Client: The target is a DUF2017 domain-containing protein from Actinomycetota, possibly just one domain of it.

Target sequence: MPGSDKPVAFERSENRTRILLGWEERELIADLAGQFRSVLAEDTSPDLRRLYPTAYPDDADKDSEYASLVHEDLLRLRLDAVETVEATAQADSIDADELAAWMALLTSLRLLLGTRLDISEEDGFDPDAADAPTRALLAWLGLLLEESVAAATAHLPPHTHQ

Starting 67-residue minibinder: LSEVDVTWAGTVVMLRAAGVPSEEAKQLMKEYRRIARAGGPDAVAKMTRIVERLQEILREHLERQRQ

In silico complex, binder last:
Amino acid sequence: MPGSDKPVAFERSENRTRILLGWEERELIADLAGQFRSVLAEDTSPDLRRLYPTAYPDDADKDSEYASLVHEDLLRLRLDAVETVEATAQADSIDADELAAWMALLTSLRLLLGTRLDISEEDGFDPDAADAPTRALLAWLGLLLEESVAAATAHLPPHTHQ
Amino acid sequence: LSEVDVTWAGTVVMLRAAGVPSEEAKQLMKEYRRIARAGGPDAVAKMTRIVERLQEILREHLERQRQ
Repeated sequence: MPGSDKPVAFERSENRTRILLGWEERELIADLAGQFRSVLAEDTSPDLRRLYPTAYPDDADKDSEYASLVHEDLLRLRLDAVETVEATAQADSIDADELAAWMALLTSLRLLLGTRLDISEEDGFDPDAADAPTRALLAWLGLLLEESVAAATAHLPPHTHQ
Repeated sequence: LSEVDVTWAGTVVMLRAAGVPSEEAKQLMKEYRRIARAGGPDAVAKMTRIVERLQEILREHLERQRQ
């Protein structure tokens, strides 16, 4: 097999990470970031509840108290990530803090999309299936997340790259 | 995330994976954004029609490749 495992989205270069995405993919990420902002603005959305941690699964009153305490901090962090990704969507490279914002956005998007599907990985991807676009998007975001994590950890000792 | 936005994004991903020309995607992305920014009660319906056109292009391309 030829050495075709080169990164397609993110590549670490010294203290920065290059964004290898084409312009269409960059525009798509910027659009998704804006849509995520709209989801965050609708505080009562069922999809939004899955973004907040459950600390007390056996005690709804205690869990509700916990959720109220952390909600504003998590919202702020997620809105900051959206702004950062939008600001860097067209950048040639990004620093470590900006990359962390990309990772946070990608993780949030995958959580939201994952709850919409009962995804079976049995037969792989079928482009004729009615939910094929959603599954393709989820898989693509997963690839981006994997590459962003690899770029974020590229400076670690070699044995962590195995 | 709305159903139309998810379907849009996923269809764009599929078009790029299949190698469909990017110029068509550029024009449809511009139109999609223009409608989304303008908003209004008809925006979702218009955006859905754009997504349907993208999916038709993709389906035709995939059928051609299978022949």

What is the site like?

Consultant: It is mostly helical. The target offers hydrophobic L28, L113, P133, A136, L137 and W140, bordered by acidic E24, E25, E27 and D31 and by basic R116. All structures and binding outcomes here are computed estimates, not measurements. Changed residues are the binder's, and their partners are the target's. Each step is compared with the parent, the best design so far.

Client: The first step is T7R/M29I/R33F. On helix 1, T7 rests on target P133. On helix 2, M29 contacts E24, and R33 forms salt bridges with E27 and D31. Does affinity improve?

Consultant: No, predicted affinity is poorer. R7 only grazes P133, while I29 and F33 lie against target W23, with F33 also on E27. Losing the salt bridges may contribute.

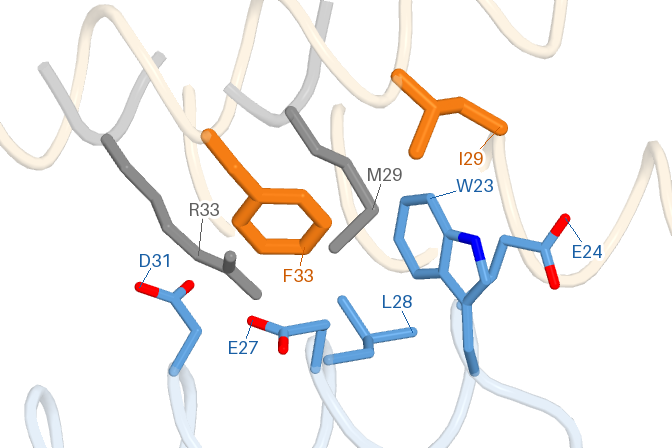
R33F and M29I near target W23, E24, E27 and D31, with old side chains gray, new ones orange and target residues blue. The close-ups each come from a single predicted structure, whose polar contacts are dashed; the text follows the consensus of the predictions, so the two can differ.

Client: Next is L1Y/T7S. The binder's terminal L1 nestles against Q35 and L113, its backbone hydrogen-bonding to R116, and T7 meets P133. Which way does binding move?

Consultant: Sharply downward in the prediction, with no reliable placement. Tyrosine may be too bulky, and serine lacks threonine's methyl group for packing.

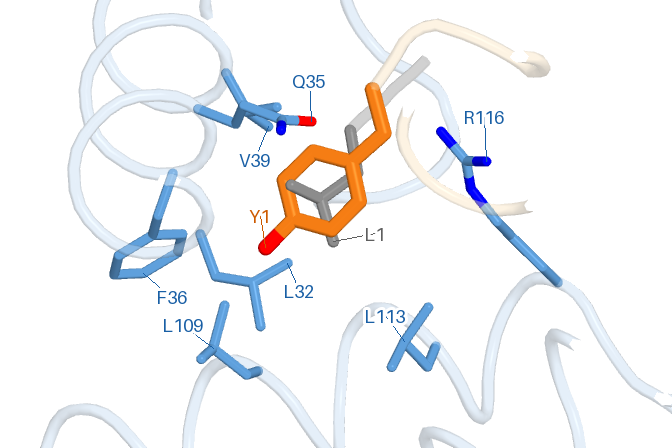
L1Y near target Q35, L113 and R116.

Client: Would A9L/R33Q make a better binder? A9, on helix 1, sits against L28 and L137, and R33 pairs with E27 and D31.

Consultant: Probably not; it looks worse in the model. L9 contacts L28 and L32 instead of L137, and neutral Q33 just brushes E27. Crowding or lost charge pairing could be responsible.

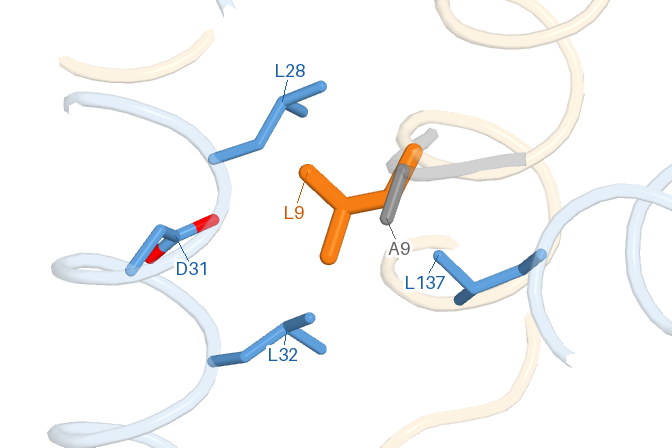
A9L near target L28, L32 and L137.

Client: On helix 1, T11 skims P133 and V13 packs against A136 and W140. Is T11I/V13W tighter or looser?

Consultant: Much looser, by prediction, and its position is uncertain. Tryptophan may overfill the space that valine occupies.

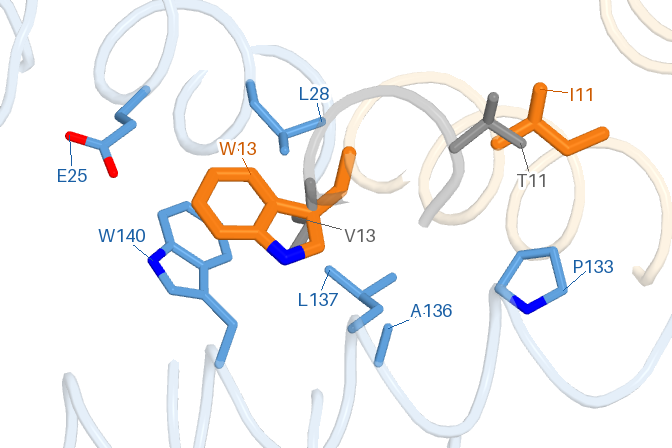
V13W and T11I near target P133, A136 and W140.

Client: R16, on helix 1, forms salt bridges with E24 and E25, while I35, on helix 2, has no lasting contact. Does R16L/I35V improve affinity?

Consultant: Yes, predicted affinity is better, and this becomes the parent. L16 leans on E24, and V35 stays off the target. Those bridges appear dispensable, perhaps because exposed charge pairs gain little over contact with water, though either change could supply the benefit.

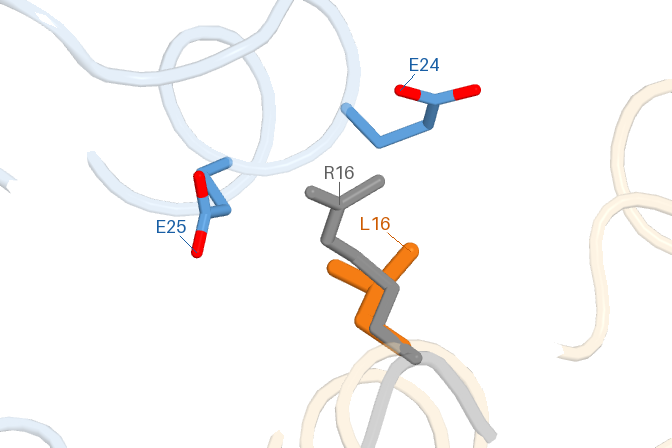
R16L near target E24 and E25.

Client: E3, on helix 1, grazes R116; L16 contacts E24; R33 bridges E27 and D31. Which direction does E3D/L16Y/R33K take binding?

Consultant: Steeply down, as modelled. D3 gains a salt bridge to R116, Y16 covers E24 and E25, and K33 keeps both bridges. However, K33 lacks arginine's packing and binder M29 leaves E24, so charge pairing alone seems insufficient.

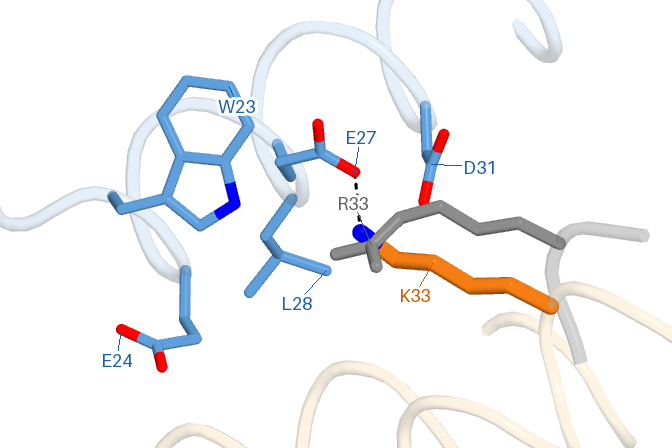
R33K near target E27 and D31.

Client: Would A9I/L16Y help? A9 lies against L28 and L137, and L16 against E24.

Consultant: Probably not; the prediction is far worse, without a dependable binding mode. Both enlargements of A9 accompany losses, suggesting limited room, but L16Y also appears in both of the last two steps.

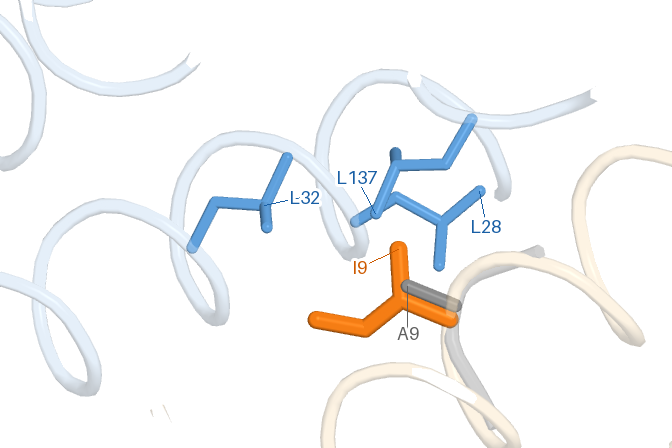
A9I near target L28, L32 and L137.

Client: L1 contacts Q35 and hydrogen-bonds to R116, while E3 brushes R116 and helix 2's K26 brushes E24. Is L1P/E3M/K26E tighter or looser?

Consultant: Far looser, computationally. P1 merely skims V39, and M3 and E26 hold no contact. Losing the terminal anchor probably hurts, as might adding an acid near an acidic surface.

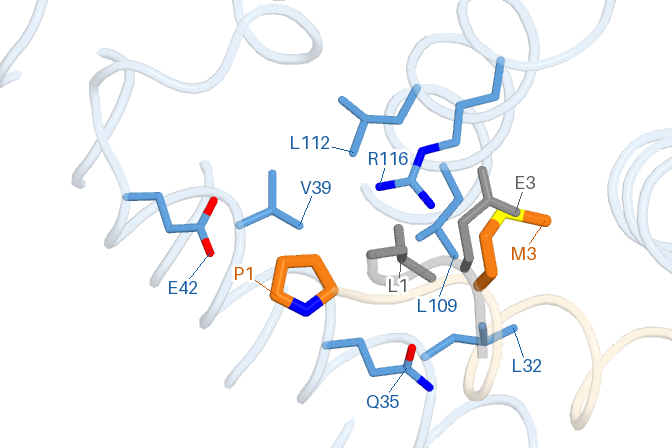
L1P and E3M near target Q35, V39 and R116.

Client: S2, in the opening loop, and E3 lightly touch R116, and helix 1's V12 rests on L28. Does S2E/E3Q/V12A raise affinity?

Consultant: No, computed affinity is much poorer. Q3 hydrogen-bonds to R116 and binder W8 settles onto L28, but E2 approaches target E42 and A12 hardly reaches L28. Binder M14 and M29 also lose contacts. Repulsion and thinner packing are plausible causes.

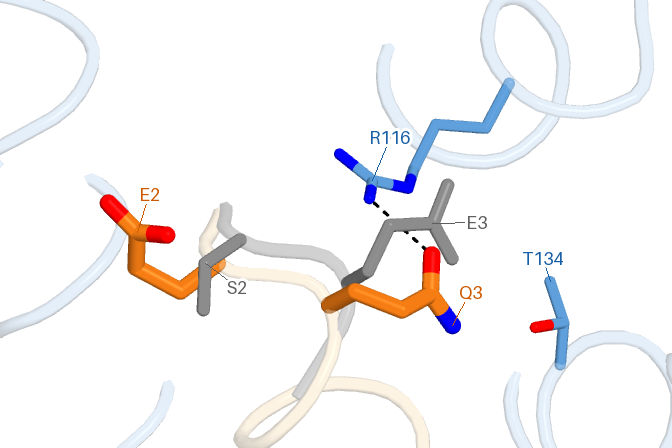
E3Q and S2E near target R116 and T134.

Client: T11 grazes P133, K26 grazes E24, and R33 engages E27 and D31. Where does T11I/K26R/R33V send binding?

Consultant: Far downward in the model. I11 packs against P133, and R26 contacts W23 and bridges to E24, but V33 disengages. The gains apparently cannot replace arginine's reach and charge.

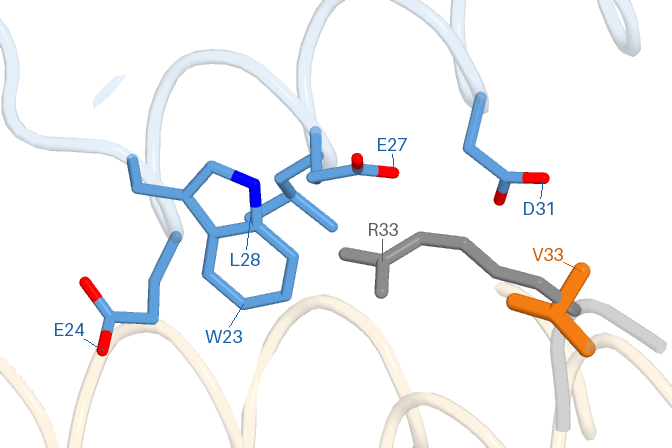
R33V near target E27 and D31.

Client: Would V6E/V12L/V13W be an improvement? V6, on helix 1, contacts L113, R116 and T134; V12 meets L28; V13 meets A136 and W140.

Consultant: Probably not; it looks far worse, with no trustworthy predicted pose. Glutamate may bury a charge against L113, and tryptophan may again be oversized.

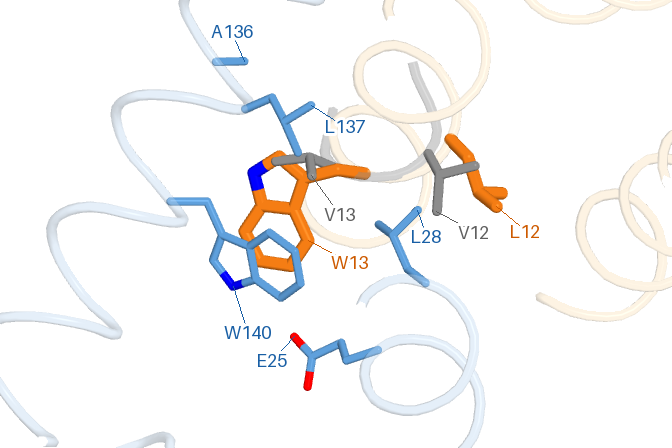
V13W and V12L near target L28, A136 and W140.

Client: On helix 1, D5 lies against Q35, and G10 just touches P133, A136 and L137. Is D5L/G10Q tighter or looser?

Consultant: Much looser is the expectation, and the model cannot place it confidently. Glycine may let the helix approach closely, leaving no space for glutamine.

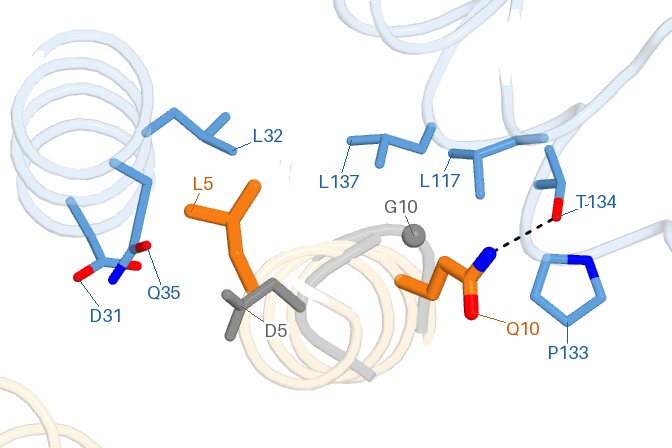
G10Q and D5L near target Q35, P133 and L137.

Client: S2 skims R116, and K30, on helix 2, skims W23. Does S2F/K30F give better affinity?

Consultant: No, predicted affinity drops greatly. Neither ring makes more than glancing contact. Binder R33 gains a hydrogen bond to E27's backbone, but V12 leaves L28 and D5 nears like-charged D31, suggesting an unfavorable shift.

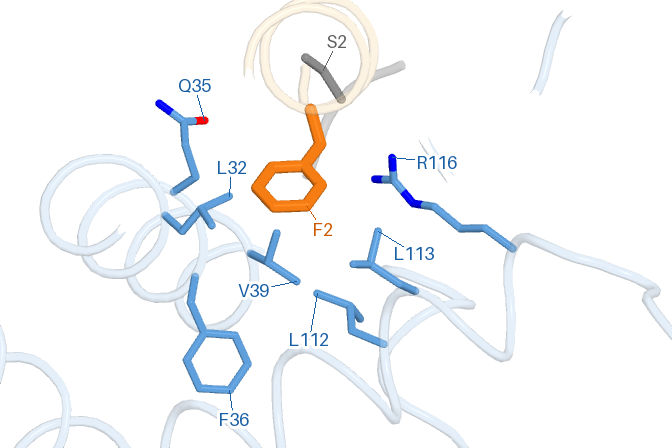
S2F near target Q35 and R116.

Client: G10 lightly meets P133, A136 and L137, T11 brushes P133, and R33 bridges E27 and D31. Which way does G10W/T11L/R33A move binding?

Consultant: Strongly downward by computation, with no convincing pose. A large ring at position 10 could prop the helix away, while alanine cannot form salt bridges.

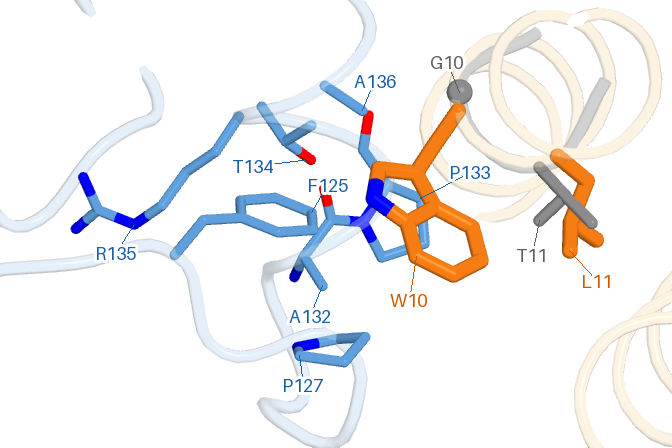
G10W and T11L, overlaid on the parent's pose, near target P133 and A136.

Client: Would S2G/M14V/L16V make it better? S2 grazes R116 and L16 contacts E24. M14, on helix 1, reaches F125, P127, A132, P133 and A136.

Consultant: Probably not; the prediction is much worse and the placement unresolved. Valine is likely too short to fill methionine's pocket.

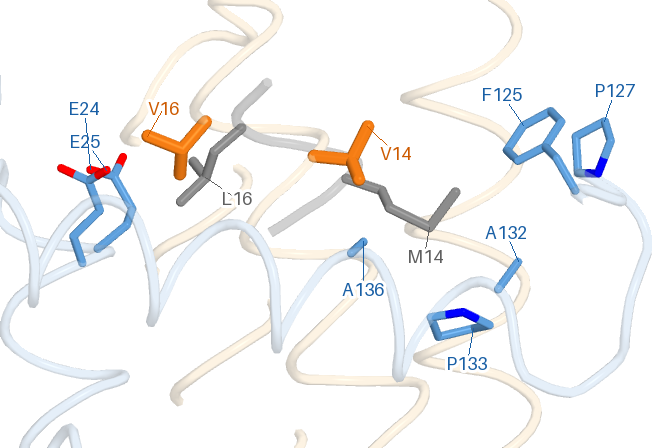
M14V and L16V near target E24, F125, P127 and A136.

Client: M14 occupies that pocket and L16 rests on E24. Is M14L/L16H tighter or looser?

Consultant: Far looser, as modelled. H16 packs against and hydrogen-bonds to E25, but L14 retains only A136. The pocket seems to prefer a long, flexible chain, although position 16 changes too.

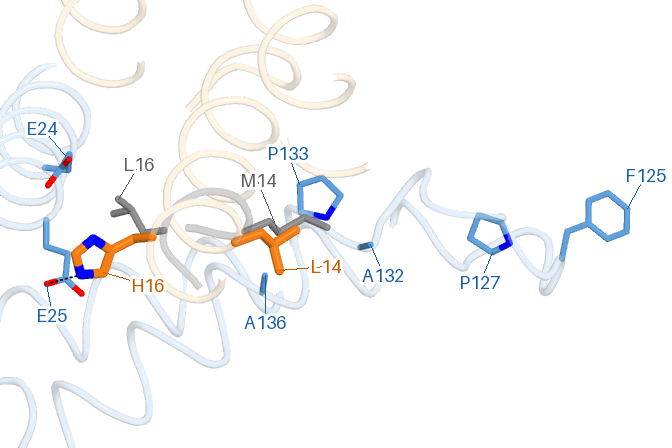
M14L and L16H near target E25, F125, P127 and A136.

Client: W8, on helix 1, brushes L28. On helix 2, Q27 has no stable contact and K30 grazes W23. Does W8F/Q27A/K30A improve affinity?

Consultant: Yes, predicted affinity is better, so this becomes the parent. F8 lightly touches L28 and D31, neither alanine engages the target, and binder R33 loses its E27 bridge. These contacts don't explain the gain; alanine might stabilize the helix.

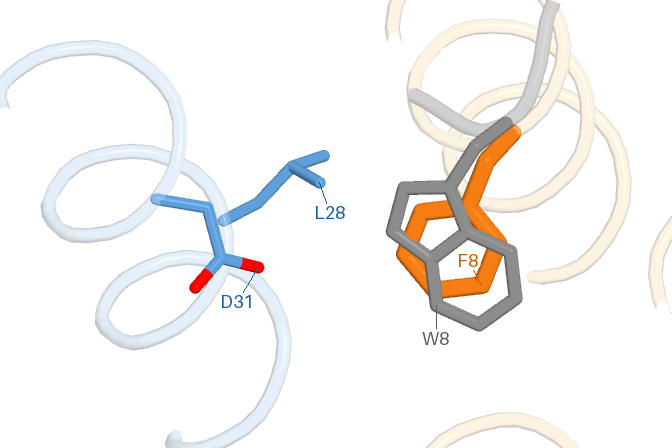
W8F near target L28 and D31.

Client: Which design is best overall?

Consultant: That one, carrying W8F/R16L/Q27A/K30A/I35V. It is predicted to bind far better than the start, with a confidently modelled interface.

Final sequence: LSEVDVTFAGTVVMLLAAGVPSEEAKALMAEYRRVARAGGPDAVAKMTRIVERLQEILREHLERQRQ

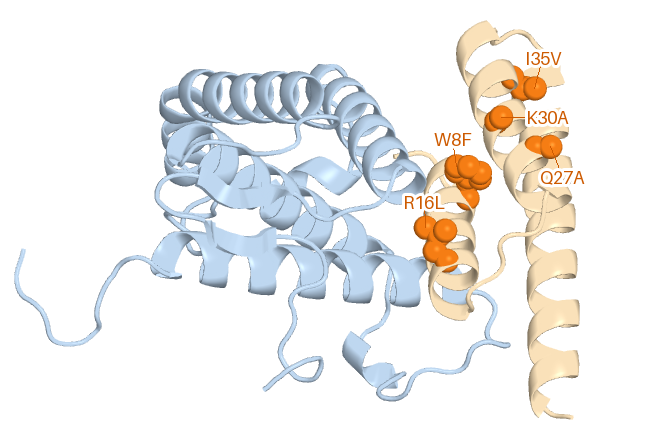
The final complex, with the target pale blue, the binder pale orange and side chains that differ from the start as orange spheres.

Client: What does this target want from a binder?

Consultant: The predictions favor a closely fitting, mostly hydrophobic helix 1. That means compact V6 on target L113 and T134, T7 on P133, small A9 and G10 by L137, V12 on L28, and V13 on A136, L137 and W140. Long, flexible M14 fills the pocket around P127 and A132. At the edges, they favor binder L1 against Q35, L113 and R116, D5 on Q35, L16 on E24, and R33 paired with D31.

They disfavor bulk at binder positions 9, 10 and 13, shortening M14, charge at position 6, and replacing L1 or R33. Extra salt bridges do not guarantee a predicted gain. Since every step combines changes, each single-residue preference remains an inference.